An antibody Fv against a bacterial DUF4129 protein

The target was a bacterial DUF4129 domain-containing protein, possibly a single domain of it. Its site was a largely helical surface with adjoining loops. Every structure and binding outcome here came from prediction, and none was measured.

Target sequence: MIRRYRRWRWWQAVGLAQLRIMAIEHWDPLNVYDSPKDAAVYDPYLERAGRMLRRGKGSDSLARYLGNVRTKAMHLDESETTDELFADRVVAWYSLEAPG

Starting heavy chain (HC) and light chain (LC): VH: EVQLVESGGGLVQPGGSLRLSCAASGFTSRYYGMHWVRQAPGKGLEWVGWINDRSGRTDYADSVKGRFTISADTSKNTAYLQMNSLRAEDTAVYYCARSLLGLDYWGQGTLVTVSS VL: DIQMTQSPSSLSASVGDRVTITCRASQDVDLALAWYQQKPGKAPKLLIYSAYLLQSGVPSRFSGSGSGTDFTLTISSLQPEDFATYYCQQWWDSRPTFGQGTKVEIK

This is the structural model for those sequences.
């Protein structure tokens, strides 16, 4: 509980912003990397991903969610490898950077 | 500047056909979808169909499936709505709209009137 | 197909009022919900996408909330230019259907 609250506070201050940069750099299904005013378009789904991370969800669960976002909310073709690699990167980043 | 211009609307008899065009300009490559939305006089918005203009994937509302076809010419940044077997209930203003995570930009609409 | 139901169908309000419009989906649409404003004789304008993100140029008095099946559009202090019809649209599948609309009128 205290760990989850501390991680939630960190998320609000720093974590979302870092994940947004990672998403644009390594995931970016909508190709918004060169459009600064669209940088926040992923935020709703990254916030859900943050909730999953705080609840201890792993790469497989996160990759499935990202795949649903891609095909359902974005109406794009599947890119399973991209979503899996990004999910792995995000889980590794979270385990290293989120407060203990 | 981003712009969408519909054309091709007009008066047509029941059973007839009409092709609408939607010319897009000023959009970045990240926009994938072109949608058609119609609004009958005094009524709400009705989604008609769309094309992913990169993959060519389409989908349609049940009310128009089999009668309407959406296509795109990416070299001209133009989408088309081919309307066949038109009925009186197809009378509406037809909007095209460019999408990302919603219908971000809309044209001004073109009126289609289906009547004897 | 996913059915979208708005409530109320119409309402009367005064300048300065807080206005709340709801939208219910027949199945879970996650956060994939958009809100539009339409004035008579004009094309619709996107206000909110992904349930709560404001489109560029939209005043901060507009806000969206909700996820899953129940969504809300709120106008915190109604302005004269906000008298219009508002539509929700689900954006979860390849057939992004609209709600039937909510007309906001001057009281």
């Amino acid at each position: 509980m205290i760990r989850r609250y501390r991680r939630w506070r960190w998320w609000q201050a720093v974590g979302l912003a870092q994940l947004r940069i990672m998403a644009i750099e390594h995931w970016d299904p909508l190709n918004v990397y060169d459009s600064p005013k669209d940088a926040a378009v992923y935020d709703p789904y990254l916030e859900r991903a943050g909730r999953m991370l705080r609840r201890g969800k792993g790469s497989d669960s996160l990759a499935r969610y990202l795949g649903n976002v891609r095909t359902k909310a974005m109406h794009l073709d599947e890119s399973e490898t991209t979503d899996e690699l990004f999910a792995d990167r995000v889980v590794a980043w979270y385990s290293l950077e989120a407060p203990g | 500047e981003v712009q969408l211009v519909e054309s091709g609307g007009g008066l047509v008899q029941p059973g007839g056909s009409l092709r609408l065009s939607c010319a897009a300009s000023g959009f970045t490559s990240r926009y994938y979808g072109m949608h058609w939305v119609r609004q009958a006089p005094g009524k709400g918005l009705e989604w008609v169909g769309w094309i992913n203009d990169r993959s060519g994937r389409t989908d349609y509302a049940d009310s128009v499936k089999g009668r309407f076809t959406i296509s795109a010419d990416t070299s001209k940044n133009t989408a088309y709505l081919q309307m066949n077997s038109l009925r009186a209930e197809d009378t509406a203003v037809y909007y095209c709209a460019r999408s990302l995570l919603g219908l971000d930009y809309w044209g001004q609409g073109t009126l289609v009137t289906v009547s004897s | 197909d996913i059915q979208m139901t708005q409530s109320p169908s119409s309402l009367s309000a005064s300048v300065g009022d807080r206005v709340t419009i709801t939208c219910r989906a027949s199945q879970d649409v996650d956060l994939a919900l958009a809100w539009y404003q339409q004035k008579p004789g004009k094309a619709p304008k996107l206000l909110i996408y992904s349930a709560y993100l404001l489109q560029s140029g939209v005043p901060s008095r507009f806000s969206g909330s909700g996820s899953g099946t129940d969504f809300t559009l709120t106008i915190s202090s109604l302005q004269p230019e906000d008298f219009a019809t508002y539509y929700c649209q689900q954006w979860w599948d390849s057939r992004p259907t609209f709600g039937q609309g909510t007309k906001v009128e001057i009281k």

Numbering ran sequentially along each chain, without an antibody scheme. Binder residues are marked HC or LC, and unmarked residues are the target's. Each variant was built from and compared with the working design, the best so far, and was dropped unless noted.

1. LC Ser50Leu replaced a small CDR-L2 residue that rested against Pro44. It was computed to be unfavorable. The complex could not be modelled with confidence, perhaps because leucine was too bulky so close to the helix.

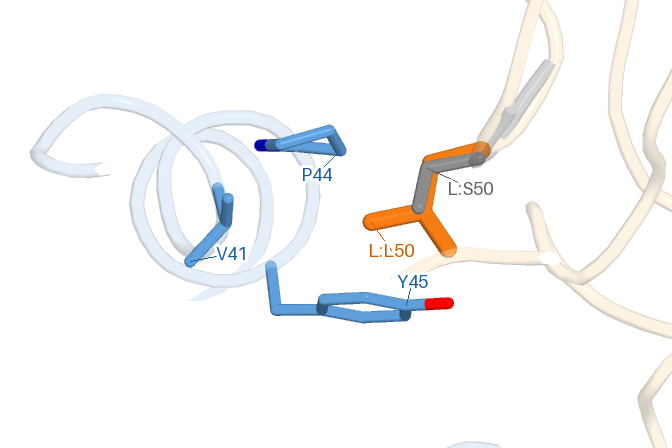
LC Ser50Leu overlaid on the earlier pose near Val41, Pro44 and Tyr45, with the old side chain gray, the new one orange and target residues blue. Dashes in these pictures mark polar contacts in a single prediction; the text follows the consensus of the predictions, so the two can differ.

2. HC Ser55Thr altered a residue that grazed Asp77, and LC Arg95Val one with no persistent target contact. The pair was computed to be favorable and entered the working design. Neither position gained contacts, and HC Arg57 lost its hydrogen bond to the His75 backbone, leaving the improvement unexplained.

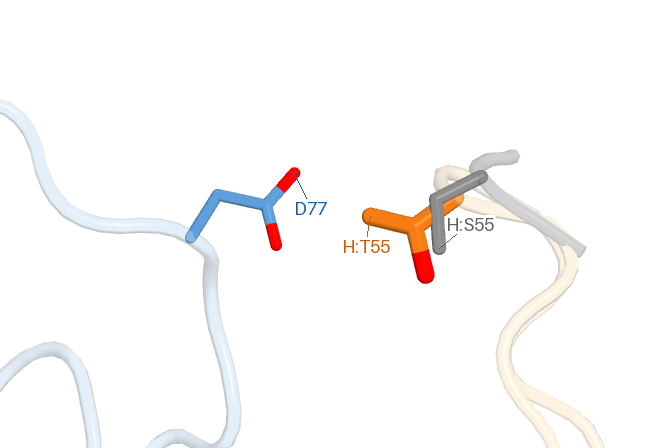
HC Ser55Thr beside Asp77.

3. LC Trp92Met and LC Asp93Ser changed neighbors in CDR-L3. The tryptophan had lain against Asn68, Lys72 and Ala73, while the aspartate brushed His75. Together they were computed to be strongly unfavorable. No reliable pose emerged. A flexible methionine may have covered that patch poorly compared with a broad ring, though either mutation could have been responsible.

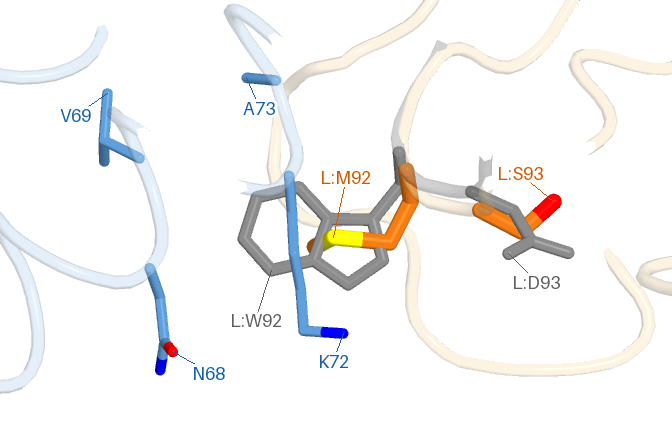
LC Trp92Met and LC Asp93Ser overlaid on the earlier pose near Asn68, Val69, Lys72 and Ala73.

4. HC Arg54Pro replaced a residue skimming Pro29, Leu30, Asn31 and Leu76, and LC Ser94Arg one skimming His75. The result was computed to be highly unfavorable. The binding mode became uncertain. Proline might have distorted CDR-H2, or arginine crowded CDR-L3.

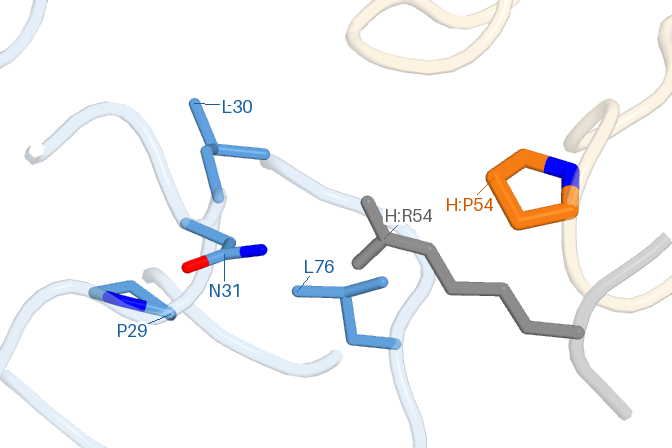
HC Arg54Pro near Pro29, Leu30, Asn31 and Leu76.

5. LC Leu31Tyr changed a CDR-L1 residue nestled against Pro44 and Tyr45. This was computed to be strongly favorable and was carried forward. Tyrosine kept both contacts and added a hydrogen bond to Arg51. Its ring probably suited the nonpolar patch while placing a hydroxyl within reach of the charged edge.

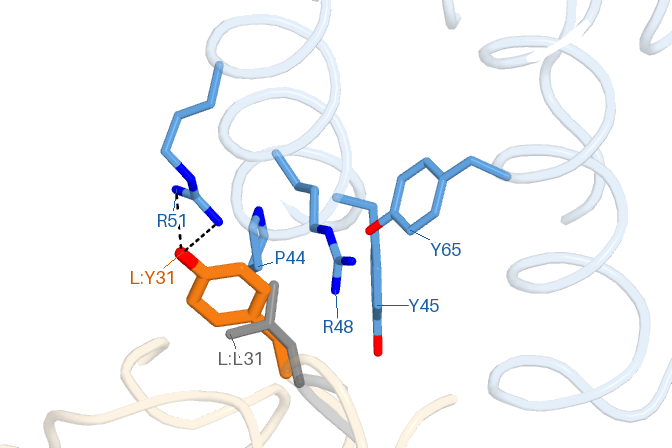
LC Leu31Tyr with Pro44, Tyr45, Arg48, Arg51 and Tyr65.

6. HC Tyr32Phe was paired with LC Leu53Gly. The tyrosine had touched Leu30 and Leu76 and hydrogen-bonded to the Met74 backbone, while the leucine covered Val41 and Pro44. The combination was computed to be very unfavorable. Phenylalanine retained only Leu30, glycine made no lasting contact, and LC Trp91 stopped packing against His75. Lost nonpolar coverage was a plausible cause, but the mutations were not separated.

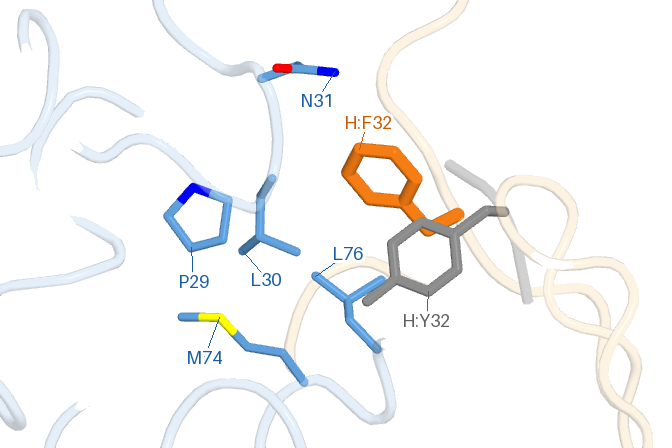
HC Tyr32Phe with Pro29, Leu30, Asn31, Met74 and Leu76.

7. LC Asp30Lys, LC Asp93Glu and LC Ser94Phe came together. LC Asp30 had formed a salt bridge with Arg48, hydrogen-bonded to Tyr65 and pressed against Tyr45 and Tyr65. The other two lightly touched His75, and LC Asp93 also Lys72. The trio was computed to be strongly unfavorable. It yielded no dependable pose. Repulsion between lysine and Arg48 was a likely contributor.

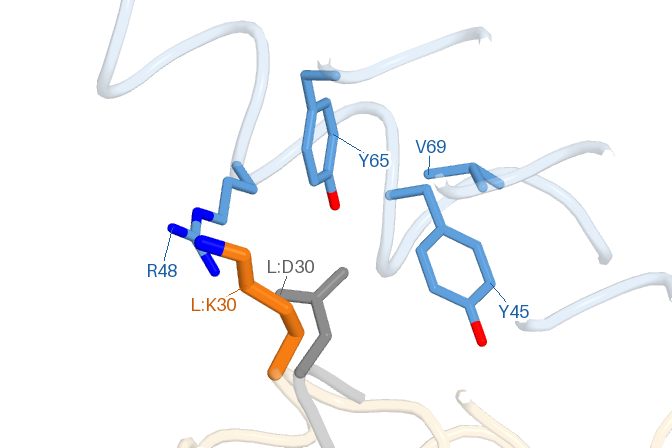
LC Asp30Lys overlaid on the earlier pose near Tyr45, Arg48, Tyr65 and Val69.

8. LC Tyr49Met replaced a framework residue that leaned on Val41. Its effect was computed to be highly unfavorable. Methionine hardly reached Val41, and a new contact between HC Leu101 and Met74 did not compensate. The rigid ring probably held this edge of the interface better.

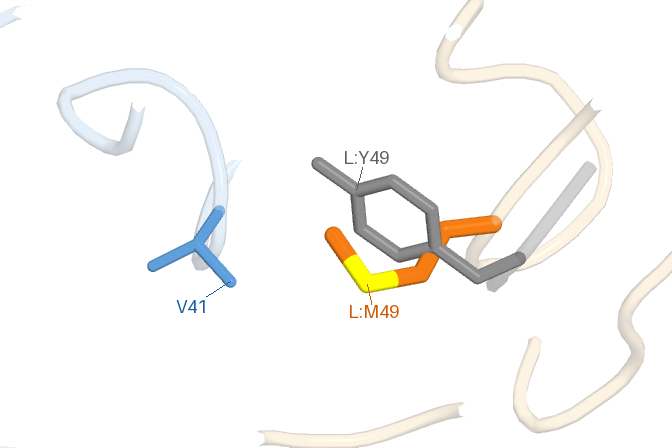
LC Tyr49Met beside Val41.

9. HC Asn52Asp changed a residue grazing His75 and Leu76. Alongside it, LC Trp91Phe changed one that packed against His75 and bonded to it through a backbone hydrogen bond. The two were computed to be favorable and were kept. Phenylalanine preserved both interactions, aspartate brushed only His75, and HC Arg57 regained its bond to the His75 backbone. The fit around His75 may have improved, though neither mutation could be credited alone.

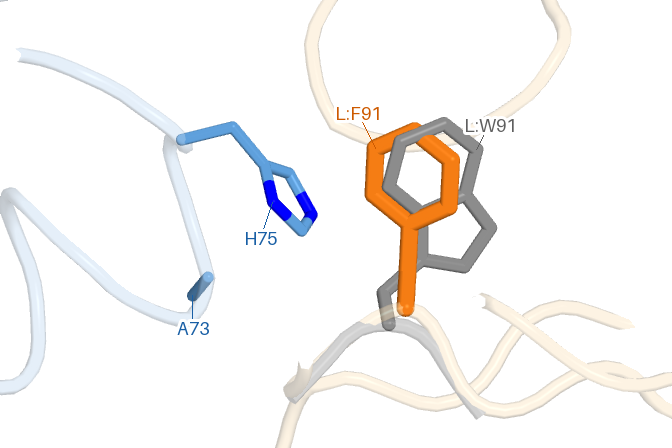
LC Trp91Phe with Ala73 and His75.

10. LC Gln55Arg altered a CDR-L2 position without steady target contact. It was computed to be strongly unfavorable. Arginine made no steady contact either, so the contacts offered no explanation.

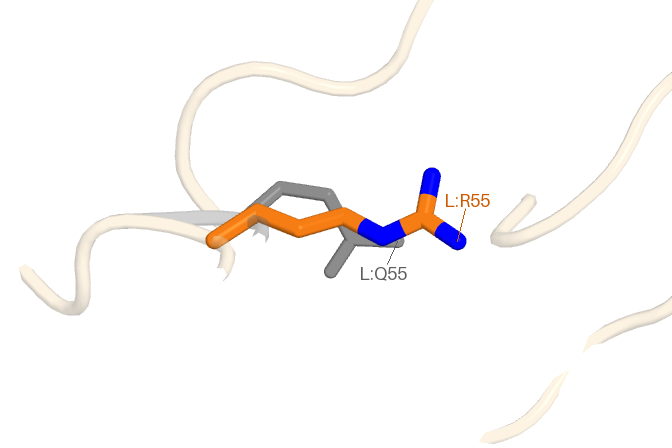
LC Gln55Arg, with no target residue close enough to draw.

11. HC Arg30Pro removed a CDR-H1 side chain that touched Asn31 and formed a salt bridge with Asp38, close to the like-charged Lys37. The mutation was computed to be unfavorable. Proline did not engage the target, and LC Tyr49 slipped off Val41, although LC Asp93 gained a backbone hydrogen bond to His75. Arginine's reach and charge had apparently been useful despite Lys37.

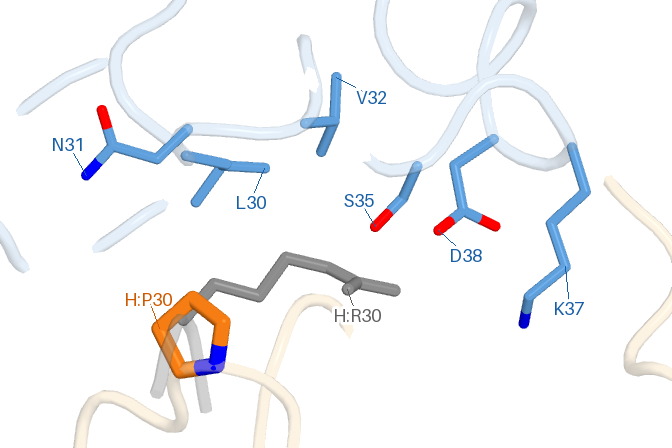
HC Arg30Pro with Leu30, Asn31, Val32, Ser35, Lys37 and Asp38.

12. HC Asp52Val and HC Arg57Asn both lay in CDR-H2. The aspartate had skimmed His75, while the arginine bonded to its backbone and formed a salt bridge with Asp77. This pairing was computed to be very unfavorable. No trustworthy pose was found. The shorter, neutral asparagine could not form that salt bridge, and valine may also have disturbed the loop.

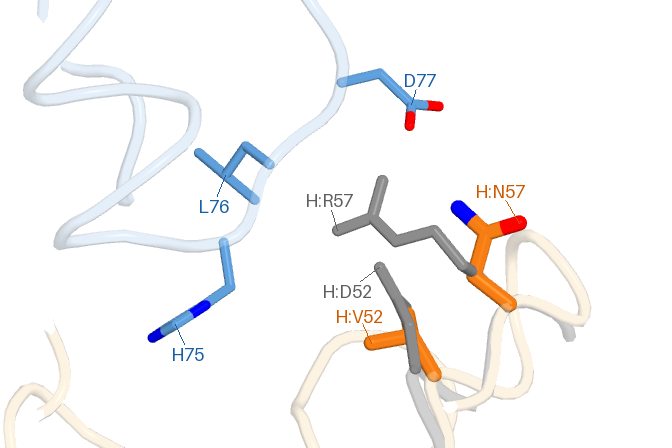
HC Arg57Asn and HC Asp52Val overlaid on the earlier pose near His75, Leu76 and Asp77.

13. HC Thr28Ser changed a residue clear of the target, and HC Tyr32Arg replaced the ring that contacted Leu30, Leu76 and the Met74 backbone. The variant was computed to be roughly neutral, and the working design stood. Serine stayed clear, and arginine kept only Leu76. The Met74 hydrogen bond therefore seemed dispensable.

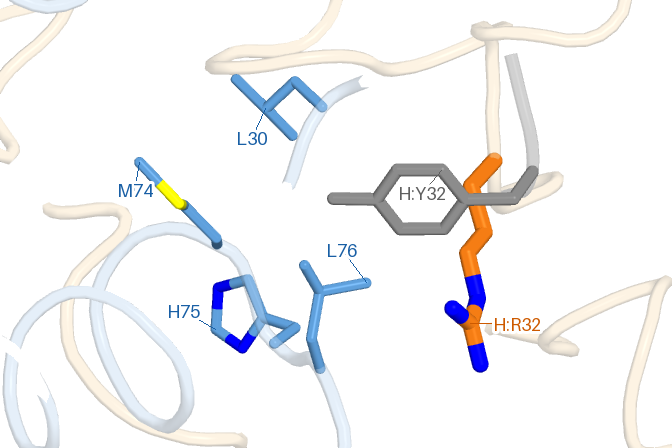
HC Tyr32Arg with Leu30, Met74, His75 and Leu76.

14. HC Leu100Asn and LC Leu53Ser replaced leucines that covered Leu30 and the Val41 and Pro44 patch, respectively. They were computed to be strongly unfavorable. Asparagine only grazed Leu30, serine only grazed Pro44, and LC Asp30 lost its packing against Tyr45. Small polar groups were probably poor partners for these hydrophobic surfaces.

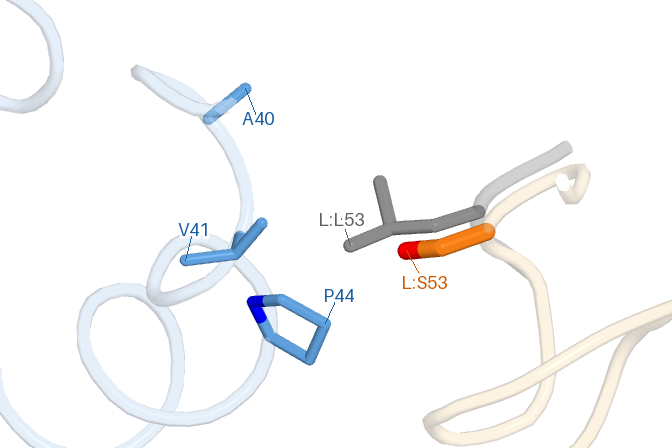
LC Leu53Ser with Ala40, Val41 and Pro44.

15. HC Leu100Tyr enlarged the residue on Leu30, while LC Asp30Tyr replaced the partner of Tyr45, Arg48 and Tyr65. The outcome was computed to be highly unfavorable. HC Tyr100 still met Leu30, and LC Tyr30 lay against Arg48 and Tyr65 without the salt bridge or hydrogen bond. LC Tyr49 and LC Leu53 left Val41, and the backbone bond to His75 passed from LC Phe91 to LC Asp93. Lost charge pairing and added bulk may both have unsettled the interface.

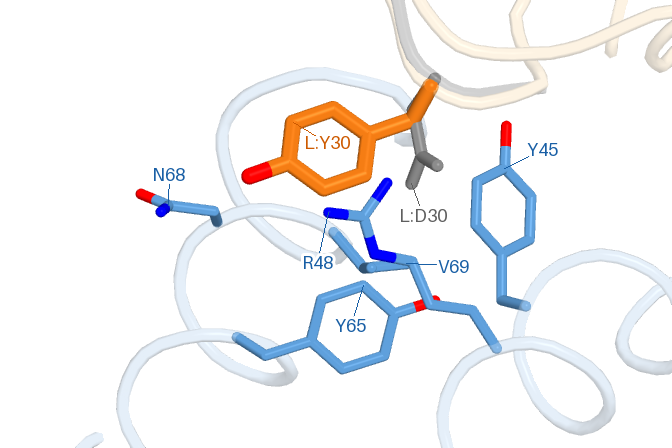
LC Asp30Tyr with Tyr45, Arg48, Tyr65, Asn68 and Val69.

16. LC Tyr52Leu replaced a ring resting on Pro44, and LC Asp93Pro a residue brushing His75. These were computed to be very unfavorable. The pose could not be predicted reliably. Aromatic rings often stack well on proline, so that loss may have mattered, as might a stiffened CDR-L3.

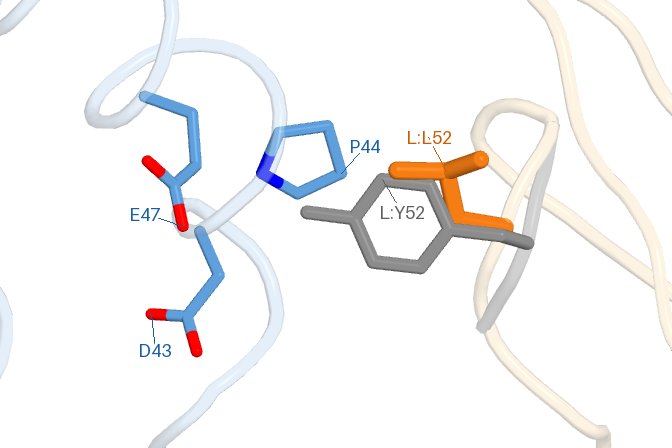
LC Tyr52Leu overlaid on the earlier pose near Asp43, Pro44 and Glu47.

17. HC Tyr32Arg, again replacing the partner of Leu30, Met74 and Leu76, was joined by HC Asp104Asn and LC Pro96Trp, at positions without steady contact. The set was computed to be favorable and became the working design. HC Arg32 touched Leu76, HC Asn104 stayed clear, and LC Trp96 packed against and hydrogen-bonded to His75. LC Ser50 gained packing and a hydrogen bond with Tyr45, which LC Asp30 no longer touched. HC Arg30 lost its Asp38 salt bridge but bonded to the Asn31 backbone, and HC Arg57 lost its His75 bond. The tryptophan was a plausible source of the gain, though it was never tested alone.

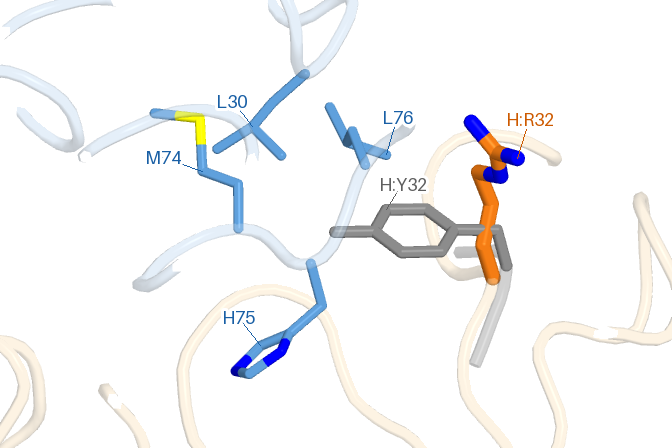
HC Tyr32Arg with Leu30, Met74, His75 and Leu76.

Variant 17 was the best overall, computed to be far more favorable than the start and modelled with a confident interface. It carried HC Tyr32Arg, Asn52Asp, Ser55Thr and Asp104Asn, and LC Leu31Tyr, Trp91Phe, Arg95Val and Pro96Trp.

Final sequences: VH: EVQLVESGGGLVQPGGSLRLSCAASGFTSRYRGMHWVRQAPGKGLEWVGWIDDRTGRTDYADSVKGRFTISADTSKNTAYLQMNSLRAEDTAVYYCARSLLGLNYWGQGTLVTVSS VL: DIQMTQSPSSLSASVGDRVTITCRASQDVDYALAWYQQKPGKAPKLLIYSAYLLQSGVPSRFSGSGSGTDFTLTISSLQPEDFATYYCQQFWDSVWTFGQGTKVEIK

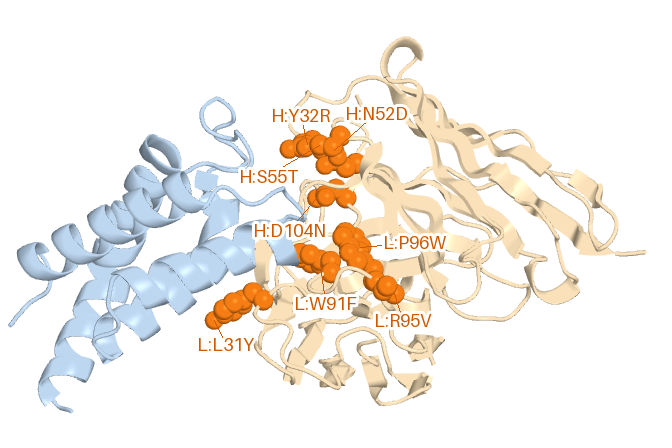
The final complex, with the target pale blue, the binder pale orange and side chains that differ from the start as orange spheres.

Against this target, the predictions favored nonpolar coverage of Val41, Pro44 and Tyr45, supplied by tyrosines at LC 31, 49 and 52 and leucine at LC 53, with a small serine at LC 50. The bordering arginines suited polar partners: LC Tyr31 for Arg51 and the acidic LC Asp30 for Arg48. His75 was best surrounded by aromatics (HC Trp50, LC Phe91 and LC Trp96), with LC Trp92 covering Asn68, Lys72 and Ala73. Leu30 was met by HC Leu100 and HC Leu101, and the nearby acidic loop by HC Arg30, finally paired with Asp34.

The predictions disfavored leucine at LC 50, methionine at LC 49, proline at HC 30 and arginine at LC 55. On weaker evidence from combined mutations, they also argued against losing the charge at LC 30 or HC 57, shrinking the leucines at LC 53 or HC 100, and giving up the rings at LC 52 or LC 92.